User: A leucine on a strand of the plasmid stabilization protein from Acetobacter orientalis lies cradled by the heavy chain of this antibody Fv. How do mutations around that site affect binding?

Target: MTLRALYTLKFRPKAADAFNKLDKPKREQLAKKLQQRLLNPRVSSAQLRGDLAGLYKIKMKGIRAVYQVKDDEMILLVLVIDKRENDDVYK

Starting Fv: VH: QVQLQQSGAELVRPGASVTLSCKASGYDFTSHAMHWVKQTPVHGLEWIGTIFVLLRWEAYNQKFKGKAILTAGKSSSTAYMELRSLTSEDSAVYYCTGFIGRGDYWGQGTLVTVSA VL: DVVMTQTPLSLPVSLGDQASISCRSSQSLLNEDGVTLLHWYLQKPGQSPNLLIYKVSERLSGVPDRFSGSGSGTDFTLKISRVEAEDLGVYFCSQMLVDEYTFGGGTKLEIK

Modelled complex:
């Protein structure tokens, strides 16, 4: 079992803008999930398929964040935060 | 190269407040969680709270809500903890700590003594 | 809230002995991603705590292989196969959730 170190959190500019536009409850929920993923970023059940194969997701009510794990740089890079129609409520 | 340098020992009166600092160097401290921990002989290690600047996120141990306030200065790469309404129970060594890359890092500790 | 209970509180040993330290949590430490965030620290006299093992059994770089962690659910163990003088100090287990960190009360490993 290889030791997995803690990752630096980075956002692409558009993802940072999306994160900062979330209302406080959703921002805090996503922040908590991101911090959990920094401790263990490669969660097999969170892997994306198809065009986005090799990337990972965090899903929560009404939004999805997609991130890349860069082991060489020890970076978890959030690529995009999407609003989803999993429910019809936006805030 | 990663360093957490804490402010010096404090001798304070009951009822006062004190602000401790933790200066981070060798990494981008805004992109990592910073934790504060209290140590006494009686209670051992107790987590006080966590600040994550990039995420605009703070969390506190319920025991320390209202006692401790965590803030940070981005330009100075410094985390701060204010302890309010000090009593003898607040006498302790206080640490800042975080995981950066492949290691955990702790400040050297700040001794706070509240003299009755 | 999660309570972490360590036993024993004091563990006197002779150098070369095996040492075993138990940590029990009041609830399962398995998180929603299927990871158990149970860690072990050593605090040597006059020093800050240092992480030895994280996620139950993963040794940090530079930690000798005589240290091993095991366990699941609520019951965890740290073993030292042959105690050396540099191993003396206070051992803490901890659980490390983002918004709820707790430490065990500590186990002092000392020469009898």
């Amino acid at each position: 079992m290889t030791l997995r170190a803690l990752y630096t959190l980075k956002f692409r500019p558009k993802a940072a803008d999306a994160f900062n536009k979330l209302d406080k409850p959703k921002r805090e929920q996503l922040a908590k999930k991101l911090q959990q993923r920094l401790l263990n970023p490669r969660v097999s059940s969170a892997q994306l398929r198809g065009d986005l194969a090799g990337l990972y997701k965090i899903k929560m009510k009404g939004i999805r964040a997609v991130y890349q794990v860069k082991d060489d740089e020890m970076i978890l890079l959030v690529l995009v935060i999407d609003k989803r129609e999993n429910d019809d409520v936006y805030k | 190269q990663v360093q957490l340098q804490q402010s010096g020992a404090e001798l304070v009166r009951p009822g006062a407040s004190v602000t401790l600092s933790c200066k981070a160097s060798g990494y981008d401290f805004t992109s990592h969680a910073m934790h504060w921990v209290k140590q006494t002989p009686v209670h051992g290690l107790e987590w006080i709270g966590t600040i994550f600047v990039l995420l605009r996120w703070e969390a506190y141990n319920q025991k320390f809500k209202g006692k401790a306030i965590l803030t940070a200065g981005k330009s100075s790469s410094t985390a701060y903890m204010e302890l309010r309404s000090l009593t003898s129970e607040d006498s302790a060594v206080y640490y800042c700590t975080g995981f950066i890359g492949r290691g955990d890092y702790w400040g050297q500790g700040t001794l706070v003594t509240v003299s009755a | 809230d999660v309570v972490m209970t360590q036993t024993p509180l004091s563990l006197p040993v002779s150098l070369g002995d095996q040492a075993s330290i138990s940590c029990r949590s009041s609830q399962s430490l398995l998180n929603e991603d299927g990871v158990t965030l149970l860690h072990w620290y050593l605090q040597k006299p006059g020093q800050s705590p240092n992480l030895l093992i994280y996620k139950v059994s993963e040794r940090l770089s530079g930690v000798p292989d005589r240290f091993s962690g095991s366990g699941s659910g609520t019951d965890f163990t740290l073993k030292i196969s042959r105690v050396e003088a540099e191993d003396l100090g206070v051992y803490f287990c901890s659980q490390m959730l983002v918004d709820e960190y707790t430490f065990g009360g500590g186990t002092k490993l000392e020469i009898k």

Reply: Every structure and outcome here is a model's prediction, untested by experiment. That leucine is L9. Target residues carry no prefix, H: and L: mark the heavy and light chains, and numbering is sequential along each. Every step is compared with the parent sequence, the best so far, which only an improvement replaces.

User: H:F52 in CDR-H2 packs against L9, Q35 and L38. Tag H:F52L as better, worse or tie.

Reply: Far worse, as predicted. No reliable pose emerges. Leucine is probably too small to bridge the target's strand and helix.

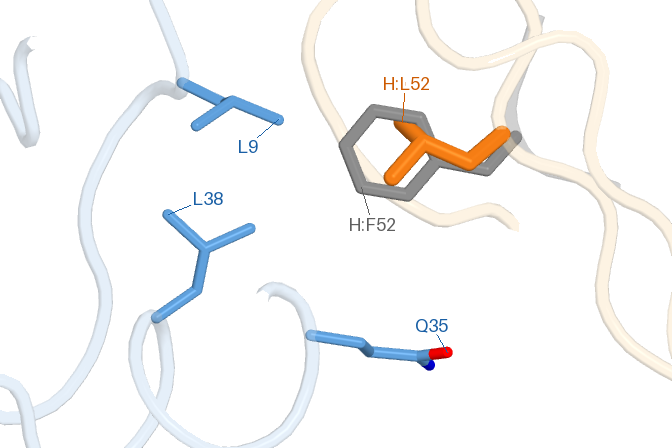
H:F52L with L9, Q35 and L38, showing the old side chain gray, the new one orange and the target blue. The close-ups each come from a single predicted structure, whose polar contacts are dashed; a bond that most other predictions lack is treated as absent in the text.

User: H:F52A/L:V98A changes that same ring and a CDR-L3 valine touching K32, Q35 and Q36. Is the binder improved?

Reply: It appears not; predicted binding worsens sharply. The pose is again uncertain. Both alanines remove packing surface, though their effects cannot be separated.

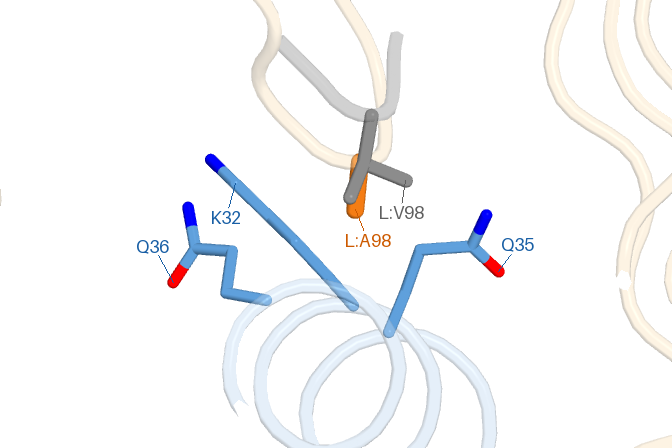
L:V98A beside K32, Q35 and Q36.

User: H:F99 in CDR-H3 rests on L6. Does H:F99L strengthen, weaken or preserve binding?

Reply: Strengthens, by this estimate, so it enters the parent sequence. Leucine still meets L6, and L:Y54 gains A5. A smaller hydrophobe may let the target's N-terminal loop settle closer.

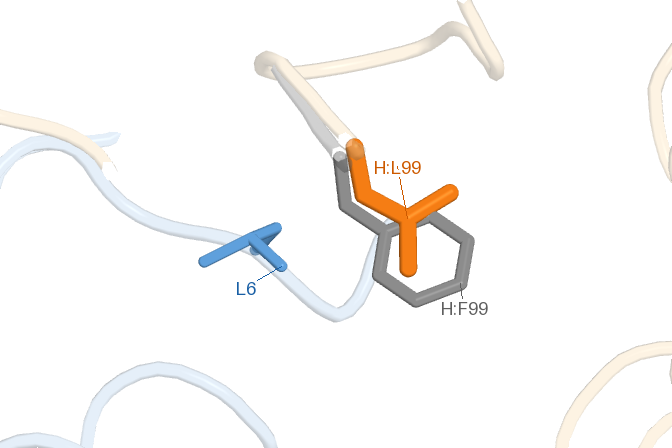
H:F99L beside L6.

User: L:L37 in CDR-L1 grazes L39, while L:V98 now touches K32 and Q36. Is L:L37V/L:V98P beneficial, detrimental or neutral?

Reply: Beneficial in the model, and both carry forward. Valine still only grazes L39, while proline covers K32, Q35 and Q36. Proline may stiffen CDR-L3 against the helix, but neither mutation is tested alone.

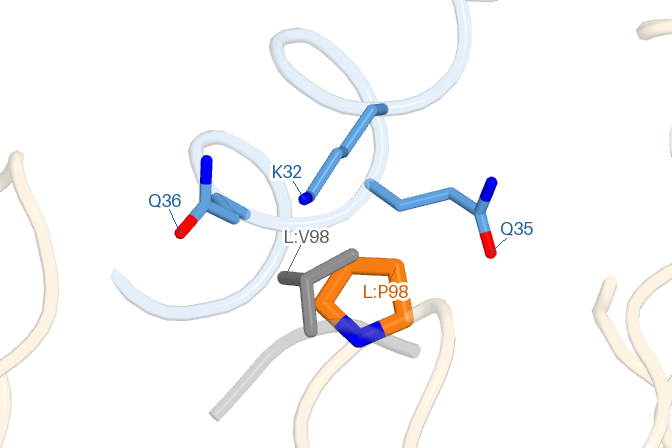
L:V98P beside K32, Q35 and Q36.

User: In this parent sequence, H:F52 still spans L9, Q35 and L38. Does H:F52L sacrifice binding strength here?

Reply: Yes, a great deal of predicted strength. Leucine retains only Q35, and H:W57 loses K32. The ring seems necessary to reach both target leucines.

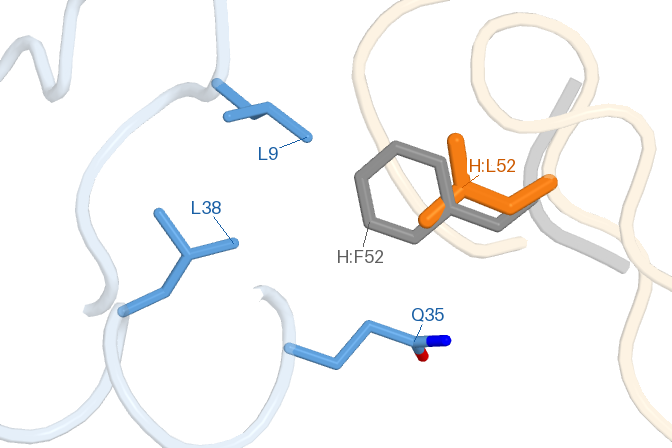
H:F52L beside L9, Q35 and L38.

User: H:L54 packs on L9 and F11. L:D33 touches V43 and forms a salt bridge with R37, as L:D99 does with K32. With H:L54I/L:D33F/L:D99G, gain, loss or no real change?

Reply: A large predicted loss. Isoleucine keeps its partners and phenylalanine lies against K33, Q36 and R37, but glycine holds nothing steadily. Both salt bridges disappear, a likely cost against such a basic helix.

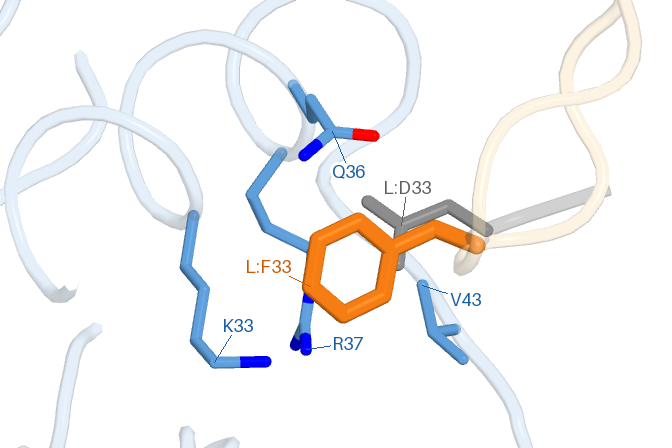
L:D33F among K33, Q36, R37 and V43.

User: H:R102Y/L:D33E/L:D99W replaces those same aspartates and a CDR-H3 arginine touching M74. Better, worse or tie?

Reply: Far worse, by prediction. Tyrosine adds L3 and A5. Glutamate keeps the R37 salt bridge but loses V43 and a backbone hydrogen bond, while tryptophan only packs on K32. Added packing apparently cannot replace well-placed charges.

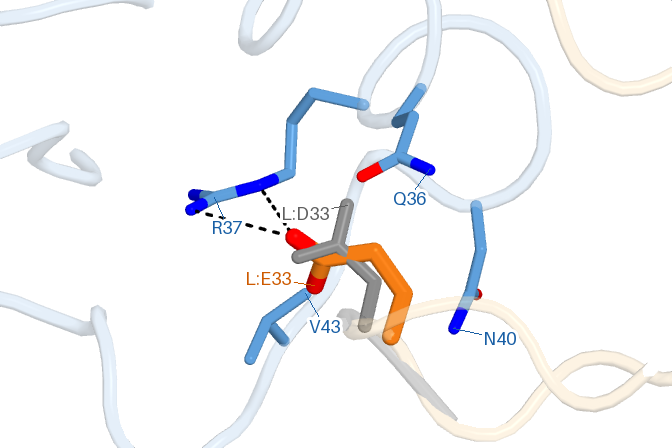
L:D33E among Q36, R37, N40 and V43.

User: H:S31 in CDR-H1 hydrogen-bonds to the backbone of L9, and H:R102 touches M74. Does H:S31W/H:R102V improve the binder?

Reply: It appears not; modelled binding worsens. Tryptophan leans on K10 without the L9 bonds, and the H:D28 salt bridge to K10 goes. Valine merely brushes L3 and R4. Bulk at H:31 may disrupt the strand pairing.

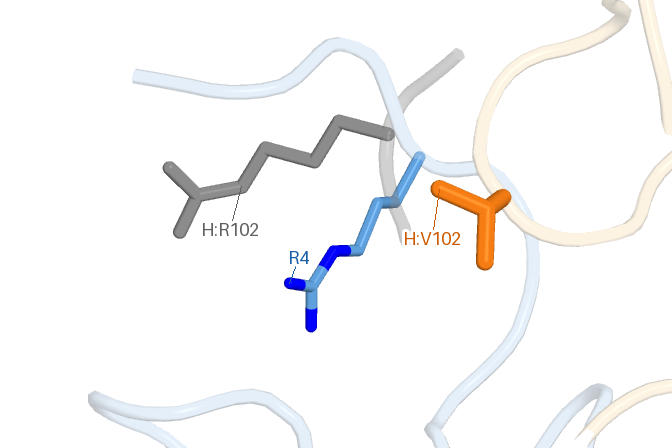
H:R102V near R4, with the old binder laid onto the new pose.

User: L:L60 and L:S61 in CDR-L2 have no lasting target contact. What is your estimate for L:L60K/L:S61D?

Reply: It weakens predicted binding. Lysine finds no partner, and aspartate skims M1 and R4. The H:D28 salt bridge is lost elsewhere, which these local contacts do not explain.

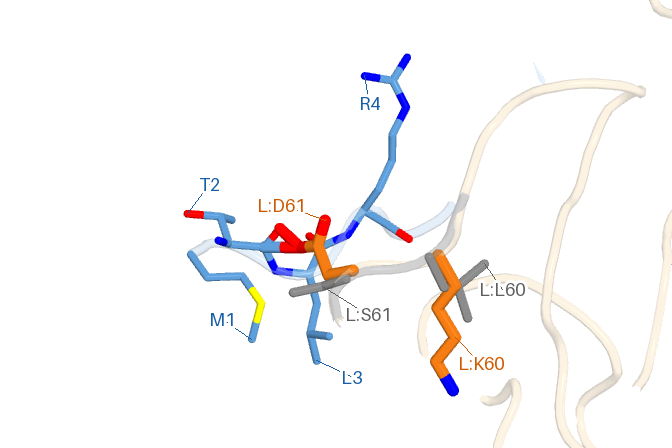
L:L60K/L:S61D near M1, T2, L3 and R4.

User: H:R56 hydrogen-bonds to N20 and lies against the like-charged R27. H:G101 pairs backbones with L6. Which label fits H:R56I/H:G101V?

Reply: Strongly detrimental, as computed. Isoleucine keeps R27 but loses N20. Valine trades the backbone bond for packing on L6, which H:L99 stops touching. The lost hydrogen bonds may outweigh any relief from charge repulsion.

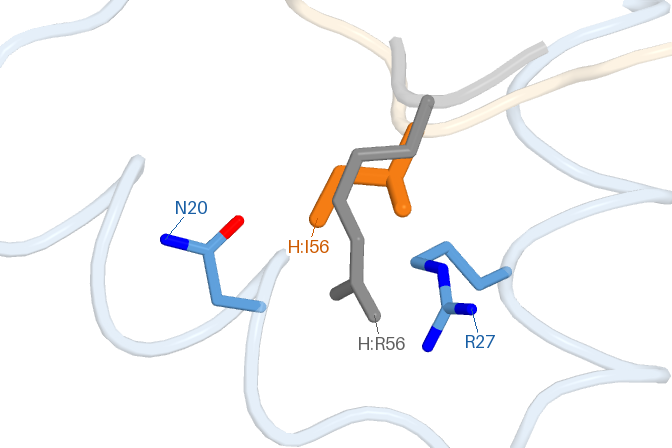
H:R56I beside N20 and R27.

User: H:S31 bonds to L9, L:E58 brushes T2, L3 and R4, and L:L97 has no steady partner. Does H:S31G/L:E58D/L:L97D sacrifice strength?

Reply: No, predicted strength improves, and all three join the parent sequence. Glycine keeps the backbone pairing with L9, L:D58 packs on L3, and L:D97 hydrogen-bonds to Q36. H:G101 also gains a backbone bond to A5. A closer fit and the new polar contact may both contribute.

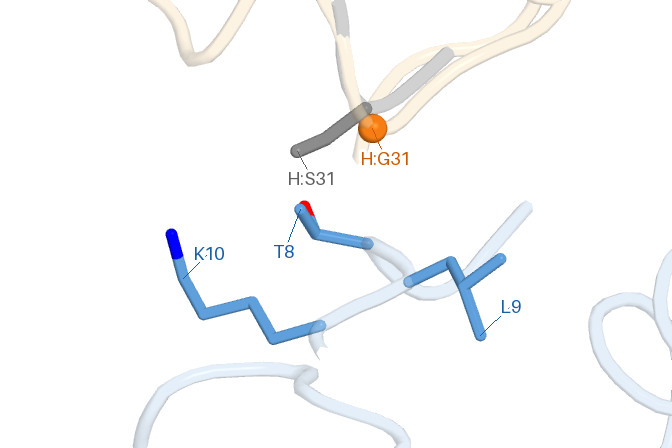
H:S31G beside T8, L9 and K10.

User: Framework residue L:Y54 packs on R4 and A5 and bonds to the R4 backbone. Say we engineer L:Y54D: gain, loss or no real change?

Reply: No real change is predicted, so tyrosine stays. Aspartate only skims L3 and R4, and the H:G101 bond to A5 goes, while L:V37 gains packing on L39. This edge of the interface seems forgiving.

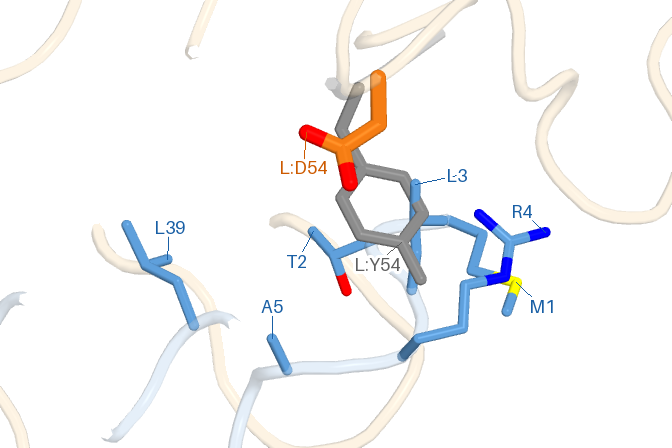
L:Y54D near M1 through A5 and L39.

User: H:G31 pairs with L9, H:L99 touches L6, and L:V35 packs on L39 and N40. How would you tag H:G31Y/H:L99F/L:V35R?

Reply: Far worse in the model. Tyrosine packs on T8 and K10 but loses the L9 pairing, and H:D28 loses its hold. Phenylalanine keeps L6, and arginine keeps only N40. Crowding at H:31 is plausible again, although reversing the favorable H:F99L could also matter.

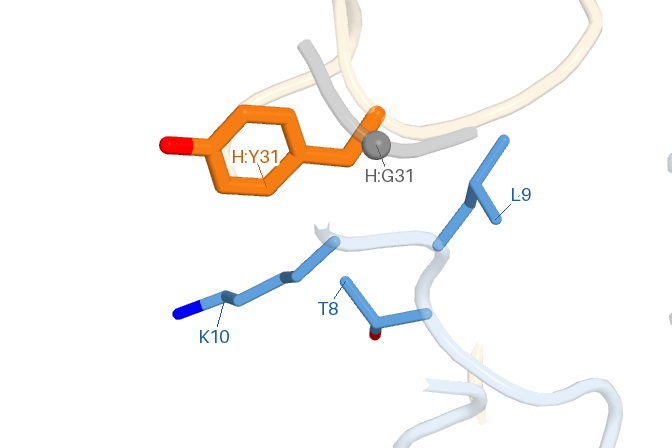
H:G31Y beside T8, L9 and K10.

User: H:L54 sits against L9 and F11. Is the binder improved by H:L54P?

Reply: It appears not; predicted binding falls steeply, with no dependable pose. Proline probably distorts CDR-H2 while removing hydrophobic reach.

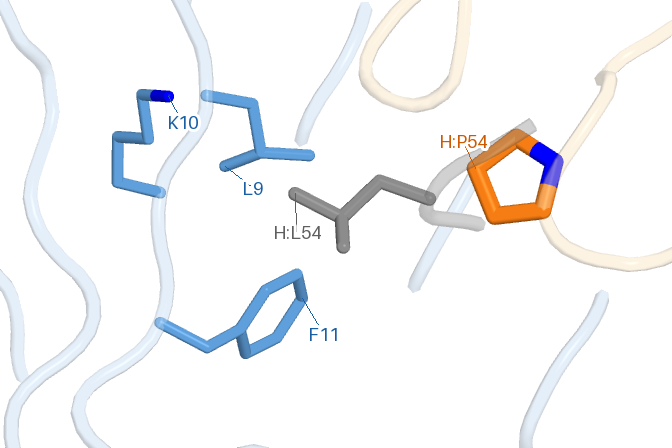
H:L54P beside L9, K10 and F11.

User: H:L54F/H:G101Y/L:D33A changes that leucine, the glycine bonded to A5 and L6, and the aspartate paired with R37. Does it strengthen, weaken or preserve binding?

Reply: Weakens it greatly, by this estimate. The pose shifts. Phenylalanine misses F11, tyrosine keeps the L6 bond and touches M74 but loses A5, and alanine gives up the salt bridge despite a new backbone bond to N40. Any of these losses could contribute.

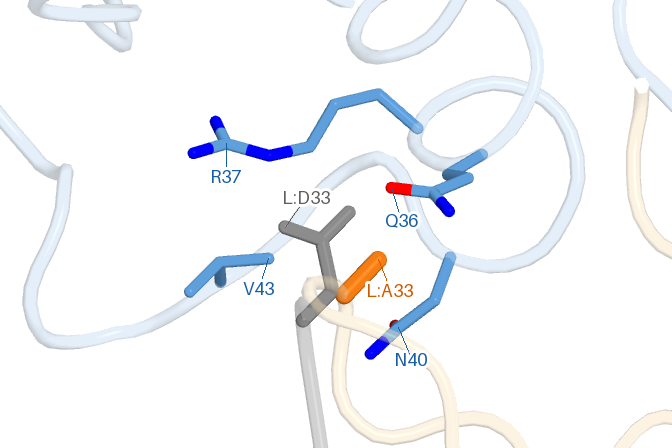
L:D33A among Q36, R37, N40 and V43.

User: L:D97 hydrogen-bonds to Q36. Choose one label for L:D97E.

Reply: Neutral, as predicted, so aspartate remains. Glutamate makes the same bond, suggesting that either length can reach Q36.

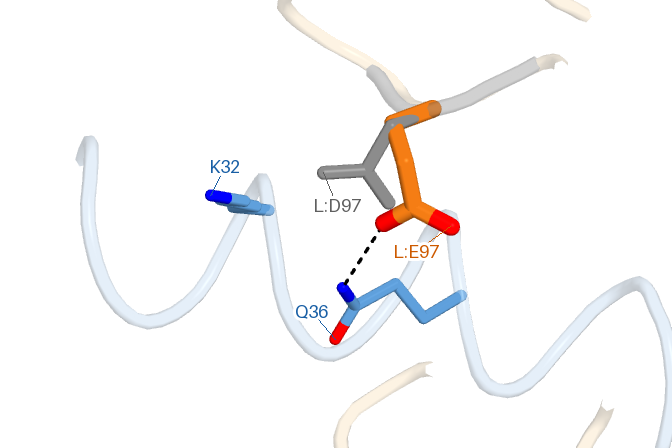
L:D97E near K32 and Q36.

User: H:G31 pairs with L9, and H:W57 covers E28, A31, K32 and Q35. Does H:G31A/H:W57F sacrifice strength?

Reply: Yes, the predicted sacrifice is large. Alanine keeps the L9 bond, but H:D28 loses T8 and K10. Phenylalanine covers only A31 and Q35. The smaller ring, the added methyl or both may be responsible.

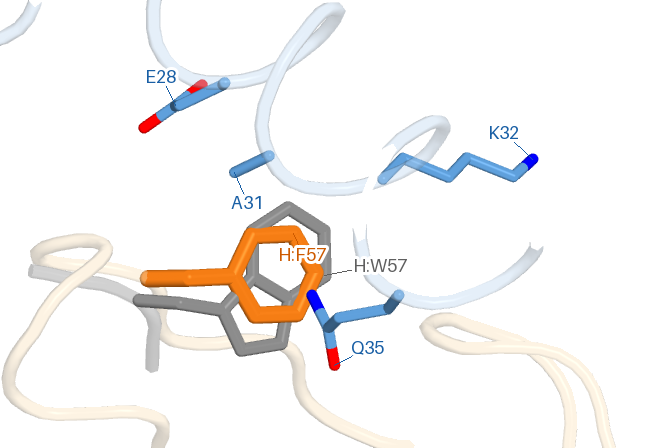
H:W57F beside E28, A31, K32 and Q35.

User: Which design is best overall, and what does this target want?

Reply: The best carries H:S31G/H:F99L/L:L37V/L:E58D/L:L97D/L:V98P and is predicted to bind far better than the start, with a confidently modelled interface.

Final Fv: VH: QVQLQQSGAELVRPGASVTLSCKASGYDFTGHAMHWVKQTPVHGLEWIGTIFVLLRWEAYNQKFKGKAILTAGKSSSTAYMELRSLTSEDSAVYYCTGLIGRGDYWGQGTLVTVSA VL: DVVMTQTPLSLPVSLGDQASISCRSSQSLLNEDGVTVLHWYLQKPGQSPNLLIYKVSDRLSGVPDRFSGSGSGTDFTLKISRVEAEDLGVYFCSQMDPDEYTFGGGTKLEIK

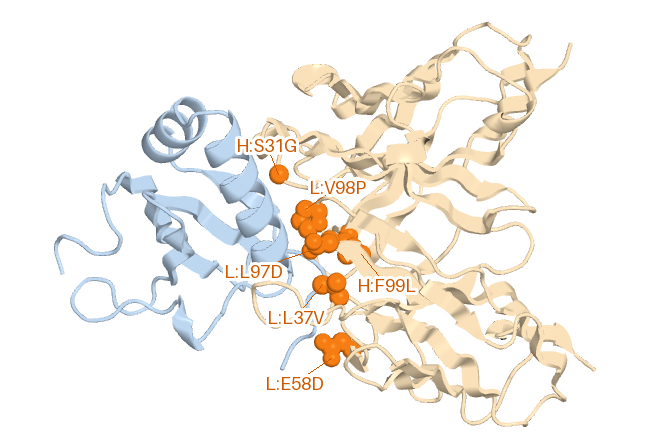
The final complex, with the target pale blue, the binder pale orange and side chains differing from the start as orange spheres.

The predictions favor a hydrophobic CDR-H2 across the target's strand and helices: aromatic H:F52 on L9 and L38, leucines H:L54 and H:L55 on L9 and F11, and broad H:W57 over A31 and Q35. They also favor leucine over phenylalanine at H:99, against L6.

Evidence from combined mutations is less certain, but points to glycines at H:31 and H:101 for backbone pairing, and to acids facing the target's positive charges: H:D28 for K10, L:D33 for R37 and L:D99 for K32. Along the helix, L:P98 fits well and either acid at L:97 serves Q36, while L:Y54 at the edge tolerates aspartate.

The predictions argue against shrinking the CDR-H2 aromatics, placing proline at H:54, adding bulk where backbones pair, or trading salt bridges for hydrophobic contact.